The target was the bacterial toxin HicA, with the sequence: MPRKLPQVSGDELLRALKRLGFVEQRQRGSHVHLKRLSDNRRLTVPIHKGKTIPPGTLRAILRDGELSVEDLIANL

The starting antibody Fv had these heavy (HC) and light (LC) chains, each numbered sequentially: VH: EVQLQESGPSLVKPSQTLSLTCSVTGDSITSGFWNWIRKFPGNKLEYMGYIDYEGYTRYNPSLESRISITRDTSKNQYYLQLNSVTTEDTATYFCARIGTGLTIDYWGQGTTLTVSS VL: QAVVTQESALTTSPGETVTLTCRSSTGAIASHNIVNWVQEKPDHLFTGLIGGFLKRIPGVPARFSGSLIGDKAALTITGAQTEDEAIYFCALKGPNAWVFGGGTKLTVL

Backbone model:
């Protein structure tokens, strides 16, 4: 069984992604754009203060980053 | 302990389809990334592609027109198909897991496949 | 496409420290890069040693360590043992695939 997707804020996800090799490139409004320089993976993370990221959005971000749910959990 | 074991034919004729199975124990293929890697004569390794924990695939562009990776979660197995093989596809084929931290942590023992008339 | 280059062969002795290197044709290997080190022993026995972010894979002897030296990734064996005689590959994560080096044959005499 895959591990359950945690409820995380945009700020928590950003922190985890940086530990997983992503570098913040710019922020446009409520969206932060990141890139992993090693493989040119690009991610966009919505930041809405006080809100968790919707599960469907979080799954898409992990897939685009080639990251497992376990990767996220280990870096929270 | 996670274990991966390759199985399939050892000989395939040119123009046919190579089909291999990776049987996984000690972990579910619904977690992590499940890969195929091959080693040619002369110690050259080539990454082929993966199927991930949700069933999405990503392939080495060099093989994109010929490769298919699929899975059966009820059997905890994933599969390699390589179409239109030539003698240049002669290699030892390995299944491998990528776990947390972008780490290739478990390898199968490999299965040698020869493409010959 | 990246070409990943390693020493073809190195010789060391038991107890000595040896460093294997891994270089990319596309530029420096830096802290954001994802590099793995794997060991191959006879009859296609592959074992992961160092995973992403220079972390030793659990169960791997402490004498194996990964680092960055200049523009290259490095695998250091501190206090080599006779059973460390093997071929060592580095693997660099690229945009669409991992790219393996040609392997370094380490002889321990």
């Amino acid at each position: 069984m895959p591990r359950k997707l945690p409820q995380v804020s945009g700020d928590e996800l950003l922190r985890a992604l940086k530990r997983l090799g992503f570098v913040e490139q710019r922020q446009r409004g409520s969206h932060v754009h990141l890139k992993r320089l090693s493989d040119n993976r690009r991610l966009t993370v919505p930041i809405h203060k006080g809100k968790t990221i919707p599960p469907g959005t979080l799954r898409a971000i992990l897939r685009d980053g080639e990251l497992s749910v376990e990767d996220l959990i280990a870096n929270l | 302990e996670v274990q991966l074991q390759e199985s399939g034919p050892s000989l395939v004729k040119p123009s046919q389809t190579l089909s291999l199975t990776c049987s996984v124990t000690g972990d579910s293929i619904t977690s992590g990334f499940w890969n195929w890697i091959r080693k040619f004569p002369g110690n050259k390794l080539e990454y082929m592609g993966y199927i991930d924990y949700e069933g999405y695939t990503r392939y080495n562009p060099s093989l994109e027109s010929r490769i298919s990776i699929t899975r059966d979660t009820s059997k905890n197995q994933y599969y390699l198909q390589l179409n239109s093989v030539t003698t240049e596809d002669t290699a030892t084929y390995f299944c491998a897991r990528i776990g947390t931290g972008l780490t290739i942590d478990y390898w199968g023992q490999g299965t040698t496949l020869t493409v010959s008339s | 496409q990246a070409v990943v280059t390693q020493e073809s062969a190195l010789t060391t002795s038991p107890g000595e420290t040896v460093t294997l290197t891994c270089r990319s044709s596309t530029g420096a290997i830096a802290s954001h890069n994802i590099v793995n080190w794997v060991q191959e022993k006879p009859d296609h026995l592959f074992t992961g040693l160092i995973g992403g972010f220079l972390k030793r894979i659990p169960g791997v002897p402490a004498r194996f360590s990964g680092s960055l030296i200049g523009d290259k990734a490095a695998l250091t064996i501190t206090g080599a043992q006779t059973e460390d005689e093997a071929i060592y590959f580095c693997a660099l994560k690229g945009p669409n695939a991992w790219v393996f080096g040609g392997g370094t044959k380490l002889t321990v005499l």

All structures and binding effects described here were computed, and none was measured.

The first design carried HC S31R + LC H32Y. HC S31 had only grazed target E70, while LC H32 had made a backbone hydrogen bond to target S38. Predicted binding was stronger, and this design became the baseline. HC R31 hydrogen-bonded to the backbone of target M1, as did HC S28 and T30, and LC Y32 lay against target L37 and S38. Either securing the target's N-terminus or adding aromatic packing could have been responsible.

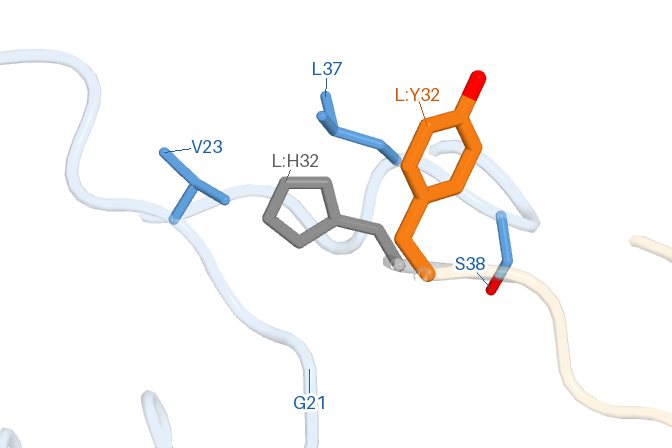
LC H32Y near target L37 and S38, with the old side chain in gray, the new one in orange and target residues in blue. Here and below, any dashes link polar atoms that lie close in one sampled model; a bond that most other predictions lack is treated as absent in the text.

HC G101L added a side chain to a glycine whose backbone hydrogen-bonded to target D71. The swap was predicted to be tolerated without benefit, and the baseline stood. The bond to D71 persisted, and HC G99 gained a backbone hydrogen bond to target S68. The leucine side chain found no steady partner, suggesting that this position contributed mainly through its main chain.

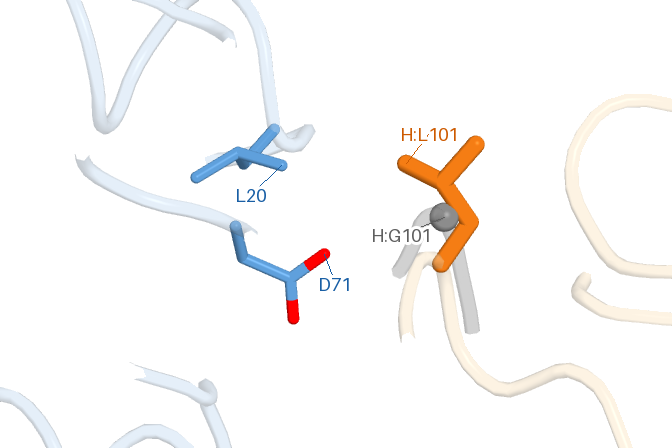
HC G101L beside target L20 and D71.

In HC T100I + LC F53V, the replaced threonine had rested against target E70 and D71, and the phenylalanine against target L20. Predicted binding was essentially unchanged, and neither swap was kept. HC I100 retained only E70, LC V53 made no lasting contact, and HC S28 lost its bond to target M1. Unless the swaps offset each other, the contact with L20 was dispensable.

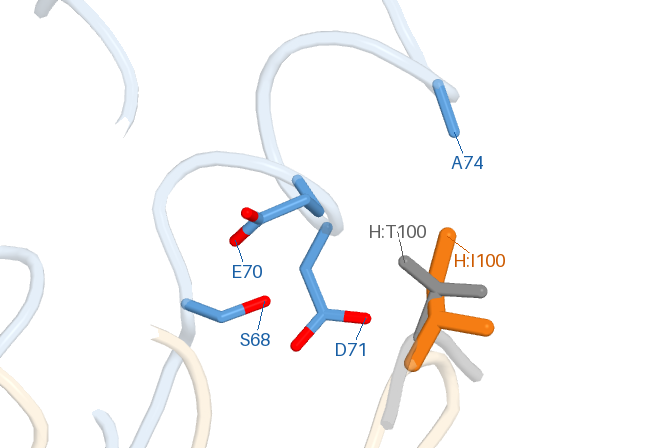
HC T100I with target S68, E70, D71 and A74.

The next design, HC F33L + LC F53L, exchanged two aromatic rings for leucines. HC F33 had lain across target E66, L67 and S68, and LC F53 had touched target L20. The pair was predicted to be severely damaging and was discarded. No reliable arrangement of the complex emerged, so new contacts could not be assigned. Because valine had been tolerated at LC 53, loss of the HC F33 ring was the likelier cause.

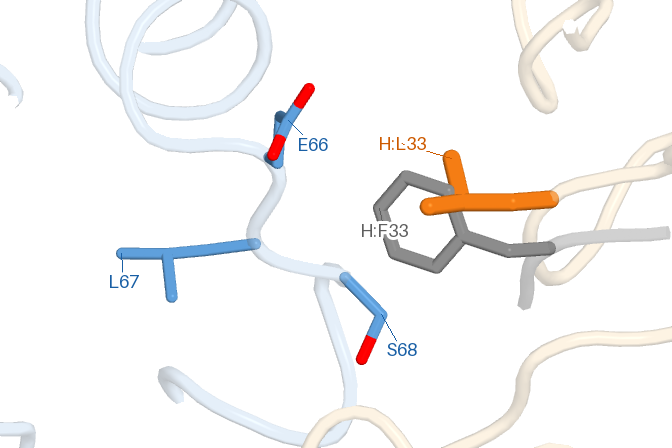
HC F33L next to target E66, L67 and S68.

HC I98R placed a long, positive side chain where isoleucine had made no consistent contact with the target. It was predicted to stabilize the complex and was carried into the baseline. The arginine formed a salt bridge with target D71 and a hydrogen bond to the backbone of target E66. Its reach and its guanidinium group probably let it engage polar groups that a short hydrocarbon could not.

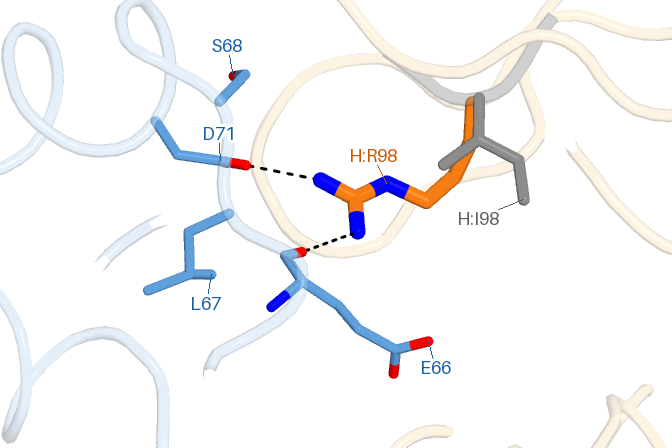
HC I98R with target E66, L67, S68 and D71.

Two carboxylates were introduced by HC T30D + LC F53E. The threonine had contacted target P2, and the phenylalanine, in this baseline, target L20 and G21. Predicted binding was weaker, so both were retained. HC D30 still met P2 and HC E54 gained packing against target R59, but LC E53 merely brushed target R19. Placing charges beside nonpolar proline and leucine may have been costly, although the two effects could not be separated.

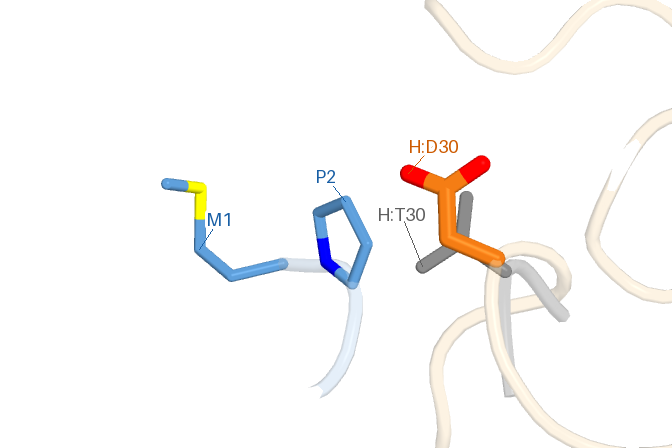
HC T30D beside target M1 and P2.

HC R58Y + LC Y32H combined a new swap with a reversion. HC R58 had packed against target E66 and formed a salt bridge with it, while lying near the like-charged target R41; LC Y32 had touched target L37. The combination was computed to be neutral and was not adopted. HC Y58 scarcely reached E66, LC H32 kept the L37 contact, and LC P95 lost its backbone hydrogen bond to R41. Relief of the repulsion from R41 may have balanced the lost interactions.

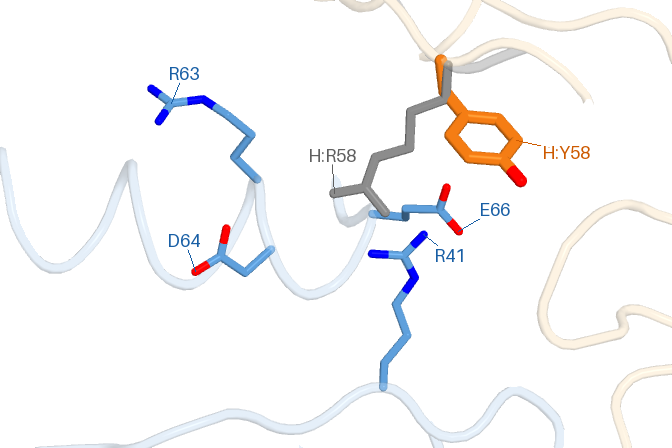
HC R58Y among target R41, R63, D64 and E66.

HC R98M replaced the arginine that bonded to target D71 and the backbone of target E66. This swap was computed to be unfavorable, and arginine stayed. Methionine formed no stable contact with the target. Since it is also long and flexible, the result implied that charge and hydrogen bonding mattered here more than length alone.

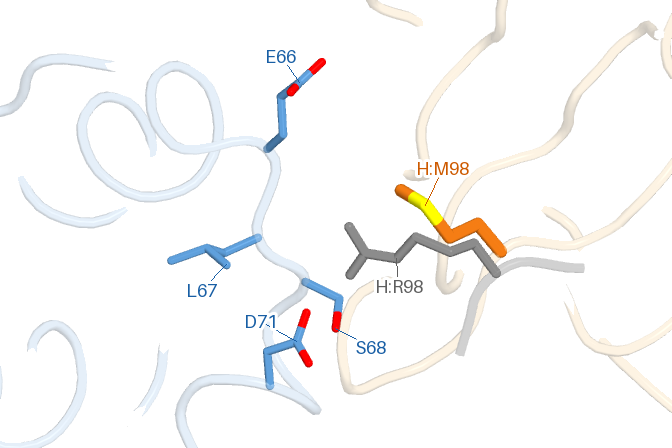
HC R98M near target E66 and D71.

HC R58E reversed the charge of the residue that paired with target E66 and lay close to target R41. The reversal was predicted to destabilize the complex and was dropped. Glutamate did form a salt bridge with R41, but it now faced the negative charge of E66, and HC R98 lost its salt bridge to target D71. Satisfying R41 apparently did not repay those costs. Given the earlier tolerance of tyrosine, avoiding negative charge seemed more important here than keeping arginine itself.

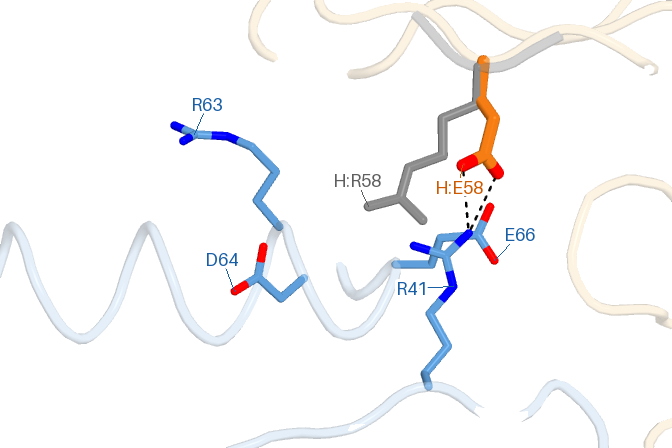
HC R58E with target R41 and E66.

In HC T30V + HC F33A, the original residues had contacted target P2 and the target E66 to S68 segment, respectively. Predicted binding was much weaker, and the baseline was unchanged. HC V30 preserved the P2 contact, whereas HC A33 no longer engaged the target, and the salt bridge between HC R98 and target D71 disappeared. This pointed again to the ring at HC 33, which may also have helped hold the target in position for neighboring interactions.

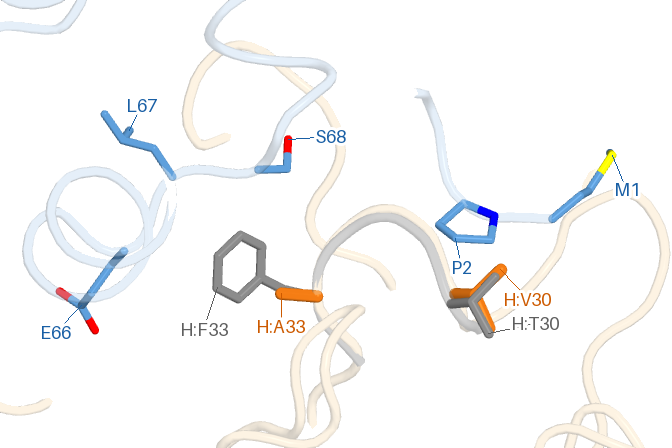
HC T30V + HC F33A with target M1, P2, E66, L67 and S68.

LC A30K put a lysine in place of an alanine that had no regular partner on the target. It made no appreciable difference to predicted binding and was not carried forward. The lysine likewise found no partner, while elsewhere HC R31 came near the like-charged target R3. LC 30 probably lay too far from the target to matter.

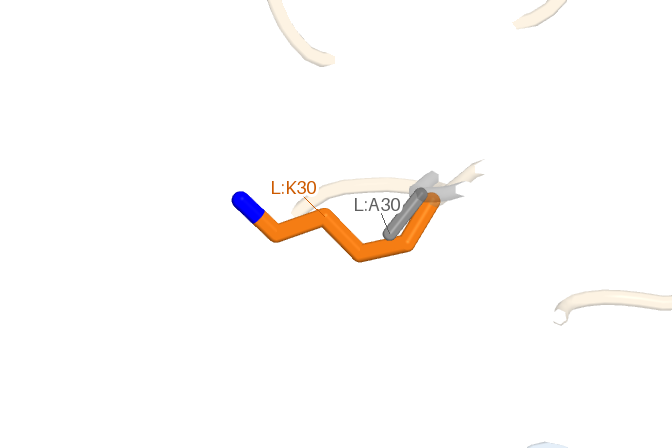
LC A30K, with no target residue close enough to be drawn.

HC F33D + LC P95L altered both the ring covering target E66, L67 and S68 and the proline whose backbone bonded to target R41. The design was computed to be highly unfavorable and was set aside. Its placement on the target was too uncertain for contacts to be read. Aspartate would have removed the aromatic surface and brought negative charge toward E66, while loss of the proline might have loosened the LC loop.

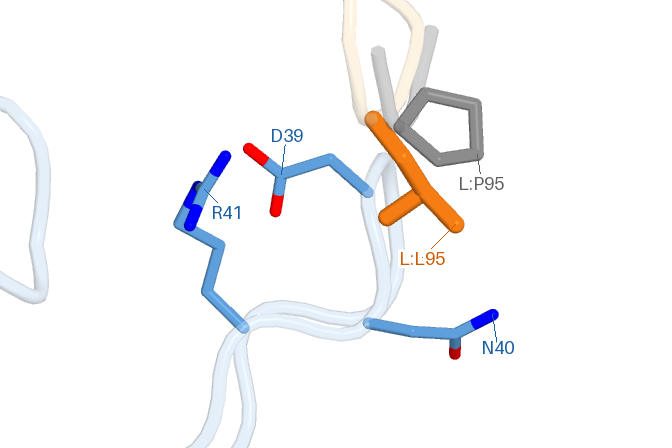
LC P95L, laid onto the baseline's pose, near target D39, N40 and R41.

Next came HC G32R + HC R98E. The glycine had made only glancing contact with target S68 and E70, whereas the arginine had held target D71 and the E66 backbone. Together the swaps were predicted to destabilize the complex greatly, and neither was kept. With no dependable model of the bound state, the cause remained conjectural. Glutamate at HC 98 could have been repelled by D71, and arginine may not have fitted the space left by a glycine.

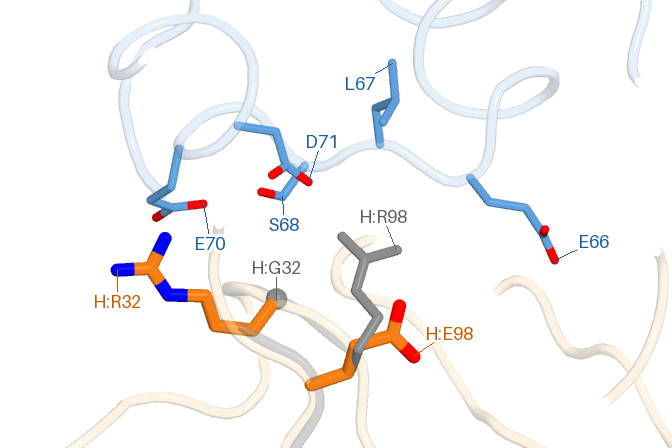
HC G32R + HC R98E, laid onto the baseline's pose, with target E66, S68, E70 and D71.

HC L102F + HC T103A changed adjacent residues in CDR-H3. The leucine had lightly touched target L20, R36, E66 and D71, and the threonine had made no steady contact. This design was predicted to be advantageous and became the baseline. HC F102 settled against target R36 and L67, while HC A103 remained out of contact. A broad, flat ring suits both an arginine side chain and a leucine, so fuller packing was the plausible explanation, though an effect of alanine on loop shape could not be excluded.

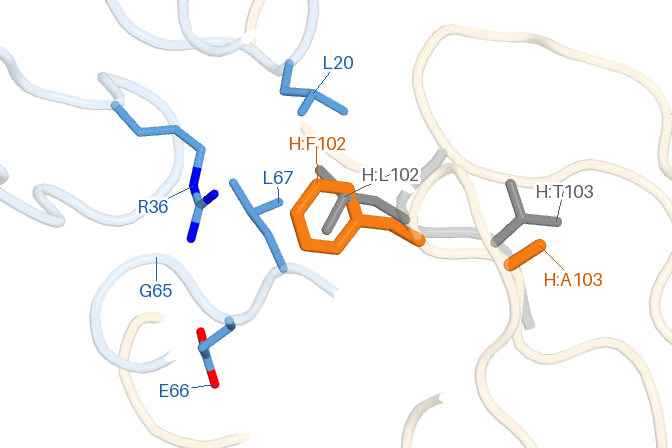
HC L102F + HC T103A with target L20, R36, E66 and L67.

HC F33I + HC Y50H affected two neighbors of target E66. The phenylalanine had covered it along with target L67 and S68, and the tyrosine had packed against it and donated a hydrogen bond. The swaps were predicted to be damaging and were rejected. Both new residues only skimmed E66. HC Y53 gained contact with target V69 but lost its bond to the L67 backbone, and HC T100 parted from target D71. The smaller side chains probably failed to seat this target segment as closely.

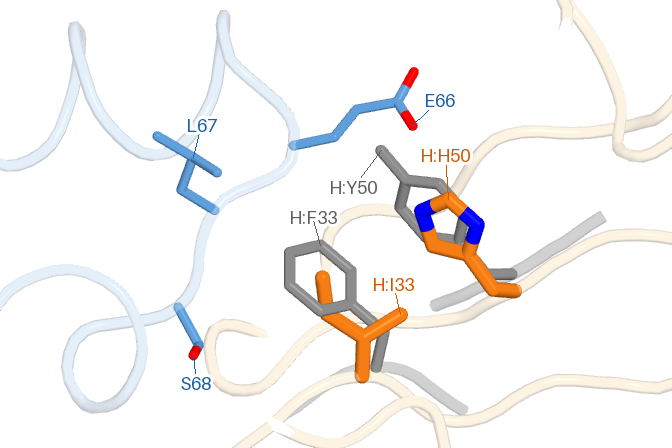
HC F33I + HC Y50H beside target E66, L67 and S68.

HC R98I + LC Y32H restored two starting residues. The arginine had bonded to target D71 and the E66 backbone, and the tyrosine had rested on target L37 and S38. Weaker binding was predicted, leaving the baseline in place. HC I98 made no persistent contact and HC F102 lost its packing against target R36, whereas LC H32 still met L37 and S38. As histidine had been tolerated earlier, removal of the arginine most likely explained the decline.

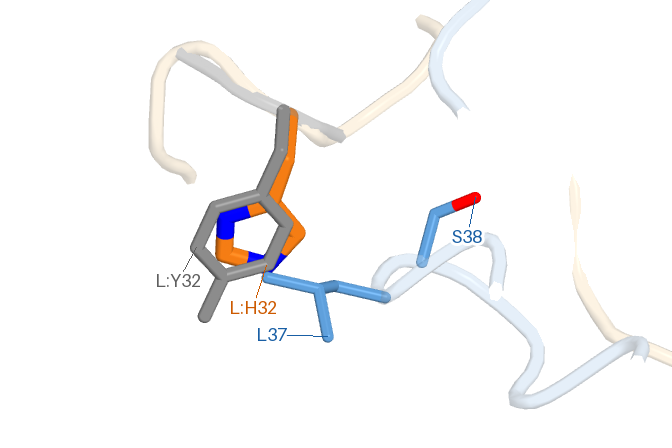
LC Y32H next to target L37 and S38.

In HC S28G + HC R98M, the serine had been in marginal contact with target M1, and the arginine had again engaged target E66 and D71. The pair was computed to be unfavorable and was not retained. Neither new residue held a contact, and HC F102 again separated from target R36, although HC R31 gained a salt bridge with target E70. The result matched that of HC R98M alone and suggested that the arginine also supported the packing of F102.

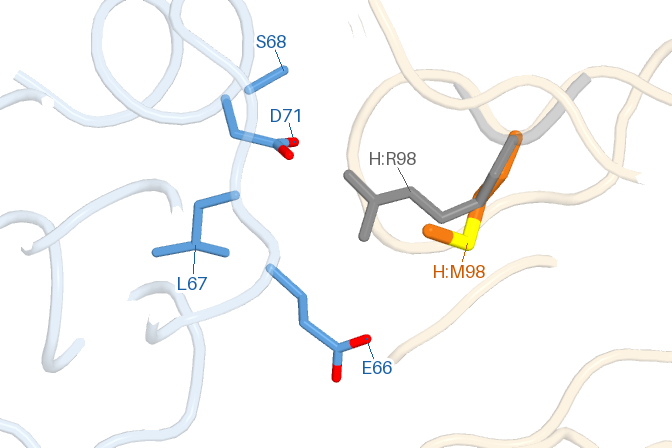
HC R98M with target E66, L67, S68 and D71.

The best design overall was therefore HC S31R + HC I98R + HC L102F + HC T103A + LC H32Y. Its predicted binding was much stronger than that of the starting Fv, and its interface was modelled with confidence.

Its sequences were: VH: EVQLQESGPSLVKPSQTLSLTCSVTGDSITRGFWNWIRKFPGNKLEYMGYIDYEGYTRYNPSLESRISITRDTSKNQYYLQLNSVTTEDTATYFCARRGTGFAIDYWGQGTTLTVSS VL: QAVVTQESALTTSPGETVTLTCRSSTGAIASYNIVNWVQEKPDHLFTGLIGGFLKRIPGVPARFSGSLIGDKAALTITGAQTEDEAIYFCALKGPNAWVFGGGTKLTVL

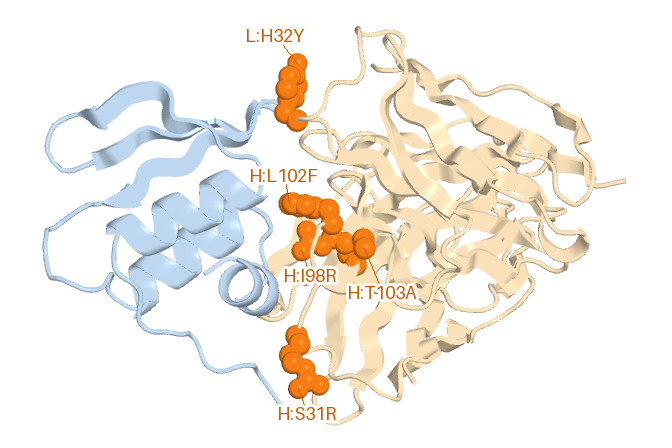
The whole final complex, with the target in pale blue, the binder in pale orange and side chains that differ from the start as orange spheres.

Taken together, the predictions favored a binder that gripped the target segment from E66 to D71 with aromatic surfaces and positive charge. The clearest preference was for arginine at HC 98, reaching target D71 and the E66 backbone; neither isoleucine nor methionine matched it. Phenylalanine at HC 33 also appeared central, since every design that replaced it had weaker predicted binding, although each carried a second swap. Around this core, HC Y50, HC R58 and LC K93 converged on target E66, HC Y53 bonded to the backbone of target L67, and HC E54 paired with target R59 and R63. HC Y53, HC E54 and LC K93 were never varied, so their importance rested on modelled contacts alone.

The predictions also favored phenylalanine at HC 102 against target R36 and L67, together with alanine at HC 103, and arginine at HC 31 by the target's N-terminus, together with tyrosine at LC 32. Histidine made similar contacts at LC 32, making the tyrosine's contribution less certain. Added bulk at HC 101, lysine at LC 30 and aliphatic swaps at HC 100 and LC 53 offered no computed gain. The changes to avoid were smaller side chains in the aromatic cluster at HC 33 and 50, loss of the arginine at HC 98, and new acidic residues facing target E66 and D71 or, less certainly, the nonpolar target residues P2 and L20.